The target was the bacterial lipoprotein LppC.

Target sequence: MELSSSAFEHASSIPAKYTCDGDNINPPLSISNVPHGAKCLVLIMDDPDVPRNLRPDGMYDHWIIFNMPPDLKEIPEGHEPPGIHGKTTAGGTRYVGPCPPDREHRYFFKLYALDTLLTLPAKASKLEVQKNMEGHILAQAELMGLYARS

Starting minibinder sequence: QRNYNAEELFYMKVLTKEAYERAKGGKKKDIEEFIRKGKKLYEAVKNSDAESDEEAKEFAKEMYEKAKKLQ

Predicted complex (target, then binder):
Amino acid sequence: MELSSSAFEHASSIPAKYTCDGDNINPPLSISNVPHGAKCLVLIMDDPDVPRNLRPDGMYDHWIIFNMPPDLKEIPEGHEPPGIHGKTTAGGTRYVGPCPPDREHRYFFKLYALDTLLTLPAKASKLEVQKNMEGHILAQAELMGLYARS
Amino acid sequence: QRNYNAEELFYMKVLTKEAYERAKGGKKKDIEEFIRKGKKLYEAVKNSDAESDEEAKEFAKEMYEKAKKLQ
Repeated sequence: MELSSSAFEHASSIPAKYTCDGDNINPPLSISNVPHGAKCLVLIMDDPDVPRNLRPDGMYDHWIIFNMPPDLKEIPEGHEPPGIHGKTTAGGTRYVGPCPPDREHRYFFKLYALDTLLTLPAKASKLEVQKNMEGHILAQAELMGLYARS
Repeated sequence: QRNYNAEELFYMKVLTKEAYERAKGGKKKDIEEFIRKGKKLYEAVKNSDAESDEEAKEFAKEMYEKAKKLQ
């Protein structure tokens, strides 16, 4: 299973368009080779490089969608995908673009194919989603992008 | 005016709260820093997306009022 973007390569810079310095919209994403047994997809975008004086766990959750269609191939830029939207660190449910306060941060787009739907409400936290994925992950993929403000 | 996204507003909220706690010590430098941050946070939240966290909006208003009282 692969996750990619037409806007940036893995381990390369995220264009400013998809950040707080641009339009603050989700980048285009492409999904391929999902296992035939998948019942849904889960997408989690997070940043593990947050200064610990700003967040004790050093983590910011930018985008969480679960129970996405297992046949989803494309997420167009600026279009929230179908599924149930989880709660970001901001407290909302929409994509939050990179806005690192100090230096270049790593932004991980993590895709999971599950053998079950998750019985969770909208605004479920990342931790709640991850706990309910345990034992159900058929495949996973990762796309990492870098961003630093000028 | 510059639009602030939710992550930047979150960091501004944390830093403004820290500045307020330091300003309670009464040093002029710390009070001036809190006033500056409180005004900046209020303007940022006032001009943000309507889907912004309502708690952040209330917090920013509270900080702004406290900053005004400190001159």

All structures and effects on binding were predicted by computation, and none was measured.

## Step 1: E51W

For the E51W variant, predicted affinity fell relative to the starting design, which remained the template, the best design so far. E51, in a binder loop, had only grazed the target's R94. Tryptophan removed a complementary charge and added bulk, either of which may have hurt, but the variant could not be placed reliably on LppC.

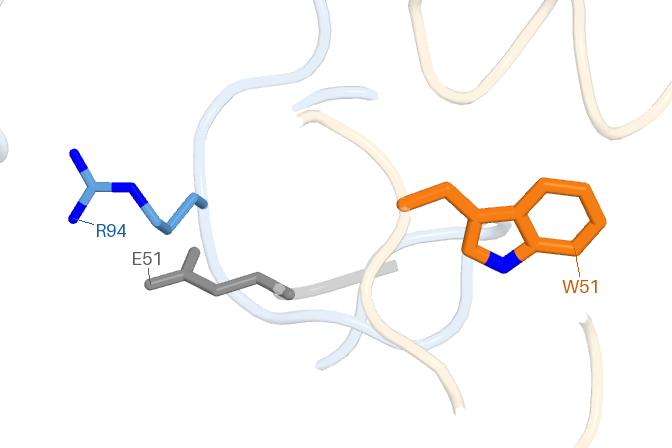
E51W overlaid on the template's pose near R94, with the old side chain in gray, the new one in orange and the target in blue. Dashes in these pictures mark polar contacts in a single prediction; some don't hold up in repeat predictions, and the text doesn't count them.

## Step 2: E7N and Y11L

Modeling suggested that E7N with Y11L, both in helix 1, greatly loosened binding. In the template, E7 lay against the target's Y60 and C99 and hydrogen-bonded to the C99 backbone, while Y11 covered the target's nonpolar V50, L54 and P101. Shorter side chains may have fallen short of these partners, although no dependable pose emerged. Neither mutation was kept.

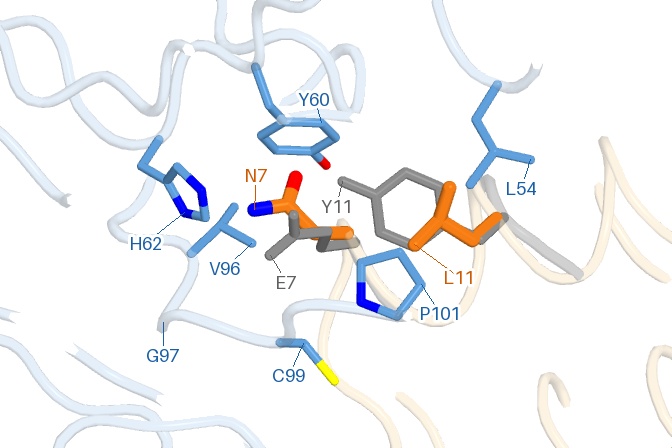
E7N and Y11L overlaid on the template's pose, near target residues L54, Y60, C99 and P101.

## Step 3: E18Q

The predicted consequence of E18Q was strengthened binding. E18, further along helix 1, had merely brushed the target's N53, whereas Q18 hydrogen-bonded to that residue's backbone. An amide can donate a hydrogen bond where a carboxylate cannot, which plausibly explained the gain. This variant became the template.

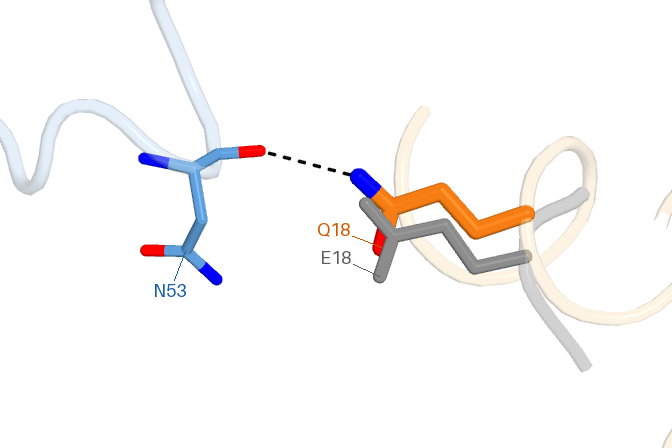
E18Q beside target residue N53.

## Step 4: E7M and E51F

The computed effect of E7M with E51F on binding was strongly negative, and the template stood. Methionine lacked the polar tip with which E7 could engage the target's C99 backbone, and phenylalanine could not replace the salt bridge that E51 now made with the target's R94. Either loss may have mattered, but the variant's placement was uncertain.

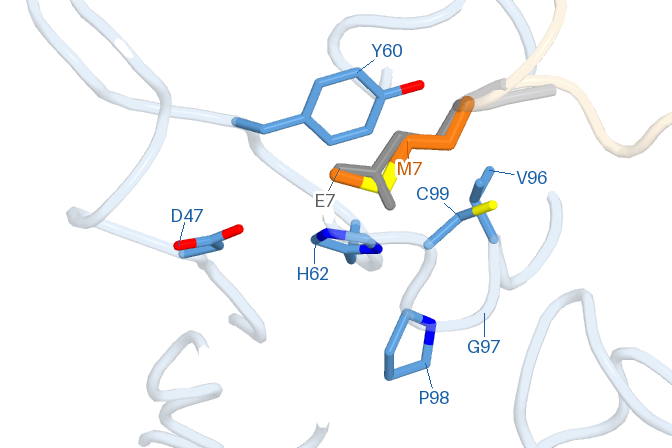
E7M among target residues including D47, Y60, H62 and C99.

## Step 5: E8I and L15F

For the variant carrying E8I and L15F, predicted affinity fell sharply, and both were dropped. On the template's helix 1, E8 touched the target's C99 and paired with its R149, while L15 rested on the target's L54. The variant had no trustworthy pose, so a lost salt bridge and crowding by the new ring were only possible explanations.

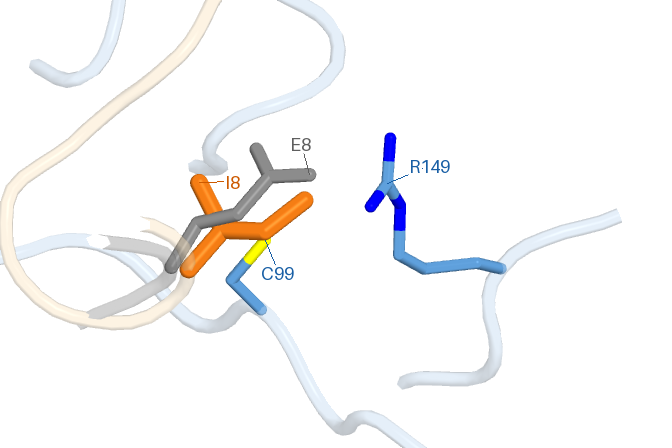
E8I with target residues C99 and R149.

## Step 6: A6L and Y11L

The model suggested that A6L with Y11L loosened binding considerably, leaving the template unchanged. The small A6 of helix 1 had sat against the target's V96, and Y11 against its V50, L54 and P101. The leucines' contacts could not be established. Y11L had now appeared in two poor variants, casting suspicion on the loss of the ring without isolating it.

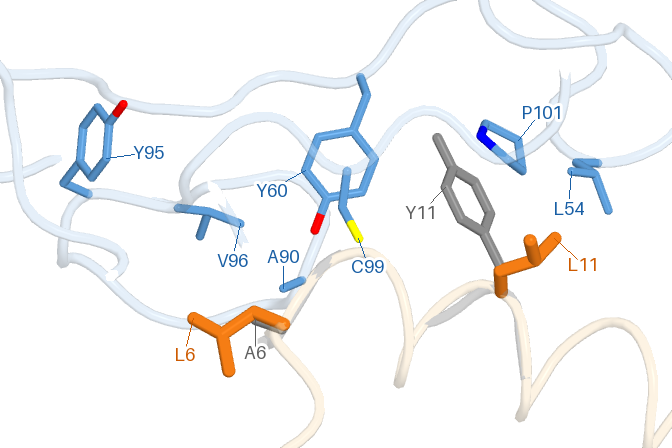
A6L and Y11L overlaid on the template's pose, near target residues L54, A90, V96 and P101.

## Step 7: E51D and A56F

The expected consequence of E51D with A56F was stronger binding, and both entered the template. The shorter D51 preserved the salt bridge to the target's R94 and also nestled against its G92. Position 56, in helix 3, made no consistent contact with LppC before or after. Elsewhere, the binder's E8 and Y11 gained contact with the target's C20 and Y60, respectively. The binder may have settled more closely, but neither mutation could be credited alone.

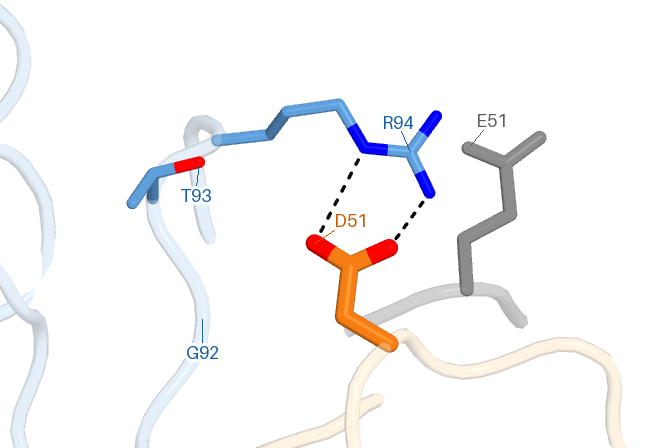
E51D beside target residues G92, T93 and R94.

## Step 8: E8Y and Q18N

The predicted effect of E8Y with Q18N was negative, and neither was retained. Y8 still met the target's C99 but gave up the contact with C20 and the salt bridge to R149. N18, one methylene shorter than glutamine, only skimmed the target's N53 and lost the backbone hydrogen bond. Missing charge, insufficient reach or both probably accounted for the decline.

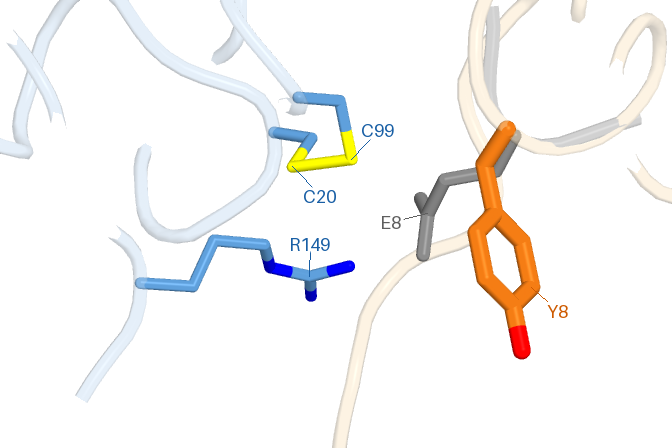
E8Y with target residues C20, C99 and R149.

## Step 9: N5K and L15V

For the N5K and L15V variant, computed affinity dropped far below that of the template, which was kept. N5, in the loop before helix 1, had contacted the target's C20 and hydrogen-bonded to its N24 and G97 backbone. A long, charged lysine may have fitted poorly there, or V15 may have failed to reach the target's L54. No reliable pose was available to decide.

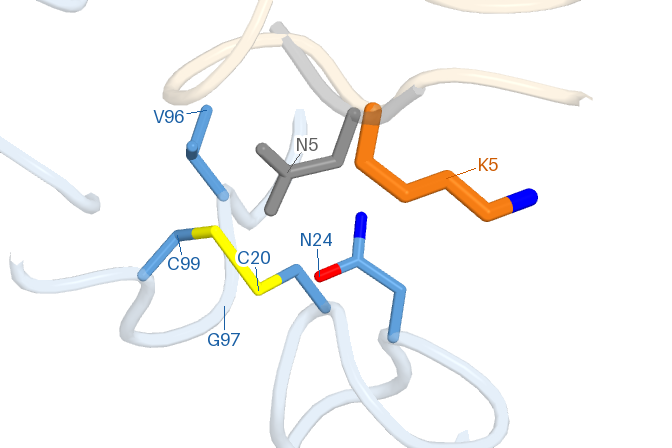
N5K among target residues including C20, N24 and G97.

## Step 10: L15F and Q18H

Modeling suggested that L15F with Q18H made binding much looser, and the pair was set aside. The template's Q18 and L15 engaged the adjacent target loop residues N53 and L54. Rigid rings might have suited this edge less well than flexible side chains, though the variant's binding geometry remained unresolved.

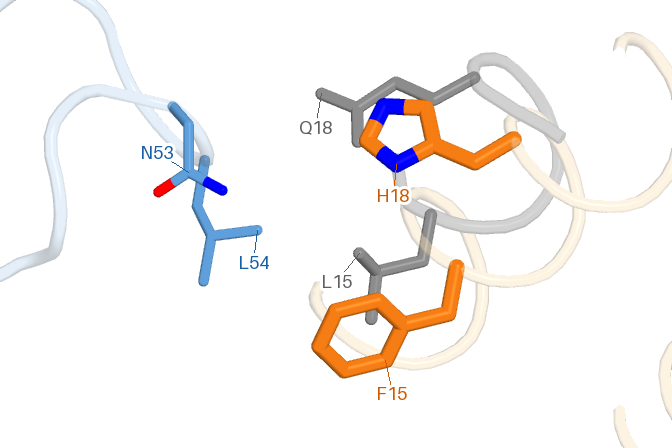
L15F and Q18H beside target residues N53 and L54.

## Step 11: Y11F

The predicted consequence of Y11F was weakened binding, so tyrosine stayed. F11 touched the same target residues as Y11, namely V50, L54, Y60 and P101, and the contacts therefore did not explain the result. Because only the hydroxyl was removed, that group appeared to contribute something beyond the ring's packing.

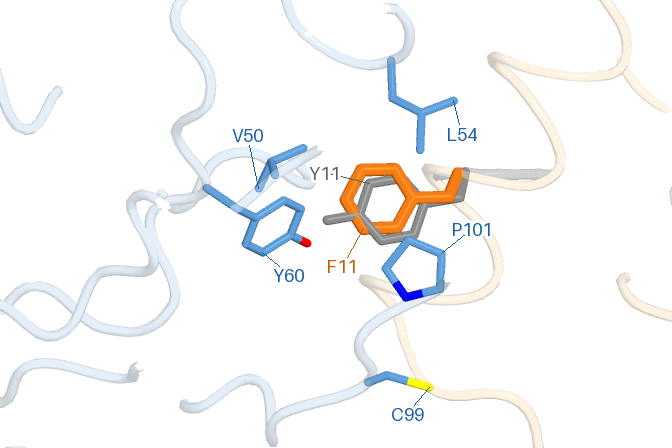
Y11F with target residues V50, L54, Y60, C99 and P101.

## Step 12: F10H and S52V

The modeled effect of F10H with S52V was markedly negative, and neither was carried forward. F10 in helix 1 had lain against the target's R55, Y60 and T89, whereas the binder's loop residue S52 scarcely reached the target's A90. The smaller, more polar histidine seemed the likelier cause, but the mutations were not separated and the variant's pose was doubtful.

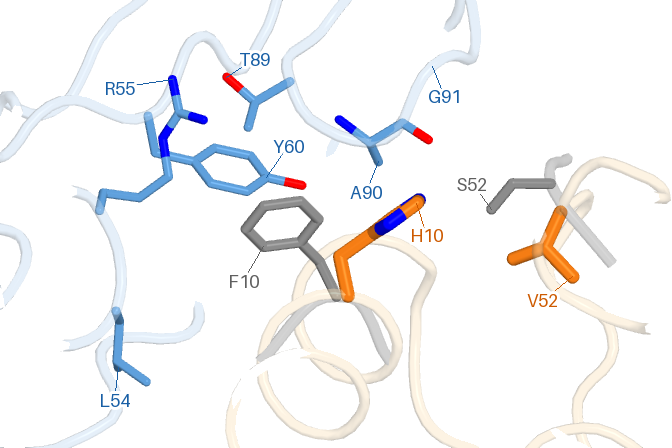
F10H and S52V overlaid on the template's pose, near target residues R55, Y60, T89 and A90.

## Step 13: N5S

For the N5S variant, predicted affinity stayed about level, and the template kept asparagine. Serine lost the hydrogen bonds to the target's N24 and G97 and made only glancing contact with its C20, N24 and C99. The binder's E8 also parted from C20. These interactions apparently added little, so their loss alone was unlikely to explain step 9.

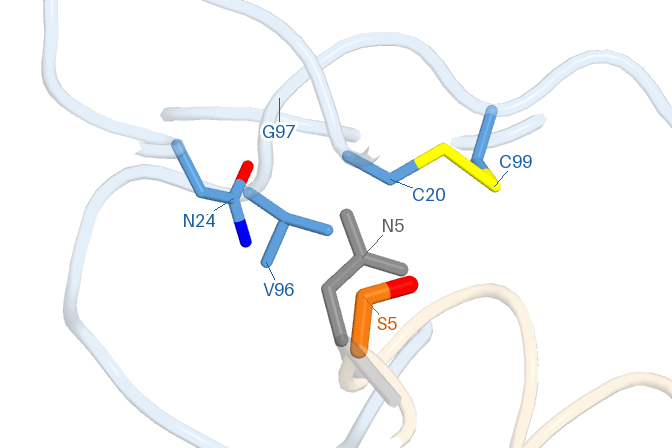
N5S among target residues including C20, N24, G97 and C99.

## Step 14: L41F and S52I

The modeled complex suggested that L41F with S52I tightened binding greatly, and both joined the template. Position 41, in helix 2, had no lasting contact with LppC in either form, and I52 only lightly touched the target's A90 and G92. However, the binder's F10 and F56 both came to rest on A90, while Y11 lost contact with the target's Y60. The larger nonpolar side chains may have acted indirectly by adjusting the binder's own packing, although their separate shares were unknown.

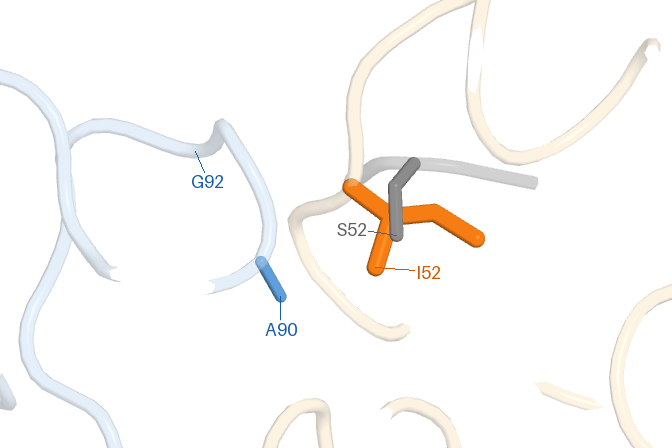
S52I beside target residues A90 and G92.

## Step 15: Y11D and F56M

The computed consequence of Y11D with F56M was severely weakened binding, and the template stood. Aspartate offered a short, charged group to the nonpolar target patch of V50, L54 and P101 that Y11 had covered, probably a costly exchange. Methionine also replaced the ring lying on the target's A90. No credible pose was obtained to check either explanation.

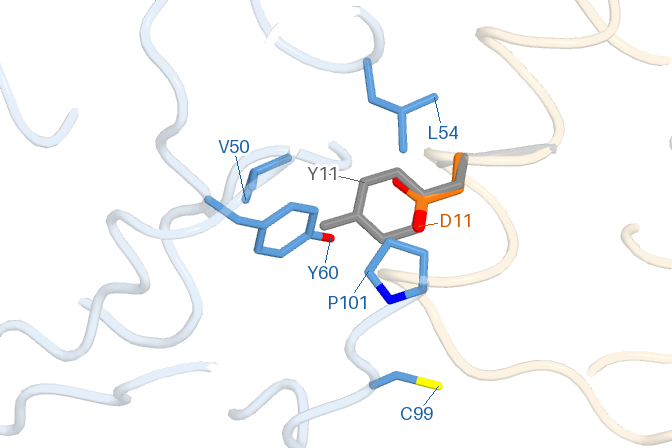
Y11D overlaid on the template's pose, near target residues V50, L54, Y60 and P101.

## Step 16: A6I and E8P

The predicted effect of A6I with E8P was strongly negative, and both were discarded. I6 kept the contact with the target's V96 and added A90, but P8 retained only C99, losing C20 and the R149 salt bridge. The binder's E7 also lost a backbone hydrogen bond with the target's Y60, and D51 lost its hold on the target's G92 and T93 backbone. Proline, the branched isoleucine or both may have shifted the start of helix 1.

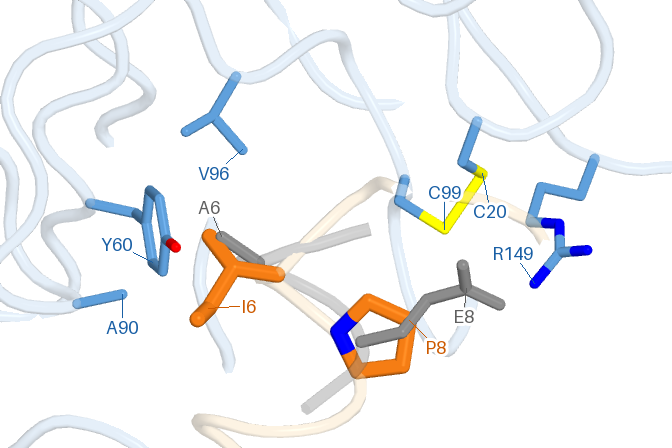
A6I and E8P with target residues including C20, A90, V96, C99 and R149.

## The resulting interface

The best design was that of step 14, which carried E18Q, L41F, E51D, S52I and A56F and was predicted to bind far better than the starting design.

Final sequence: QRNYNAEELFYMKVLTKQAYERAKGGKKKDIEEFIRKGKKFYEAVKNSDADIDEEFKEFAKEMYEKAKKLQ

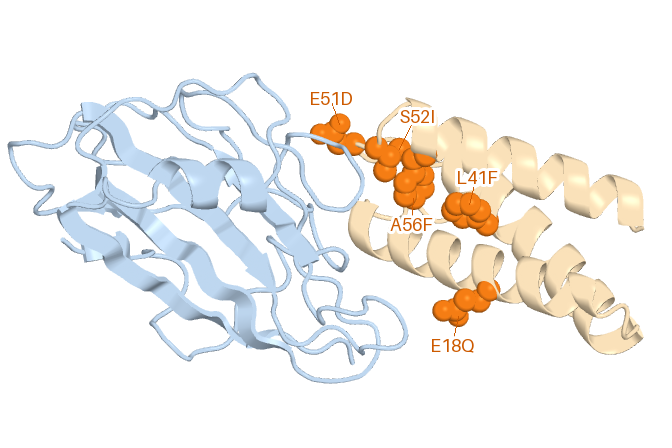
The final complex, with LppC in pale blue, the binder in pale orange and the side chains that differed from the start as orange spheres.

The predictions favored a binder whose helix 1 carried most of the interface. Its nonpolar face set F10 against the target's R55, Y60, T89 and A90, Y11 over V50, L54 and P101, V14 and L15 on L54, and a small A6 on V96. At position 11, tyrosine was preferred even to phenylalanine. The favored polar side chains were glutamate at 7 for the target's C99 backbone, glutamate at 8 for its R149, and glutamine at 18 for its N53 backbone. Position 5 accepted asparagine or serine.

At the target loop from A90 to R94, the predictions favored a short acid at binder position 51 together with phenylalanine at 56, and isoleucine at 52 together with phenylalanine at 41, away from the interface. They disfavored tryptophan at 51 and, on the evidence of paired mutations only, removing the acids at 7 and 8, enlarging A6, placing lysine at 5, replacing F10 or L15, or giving up the ring at 11.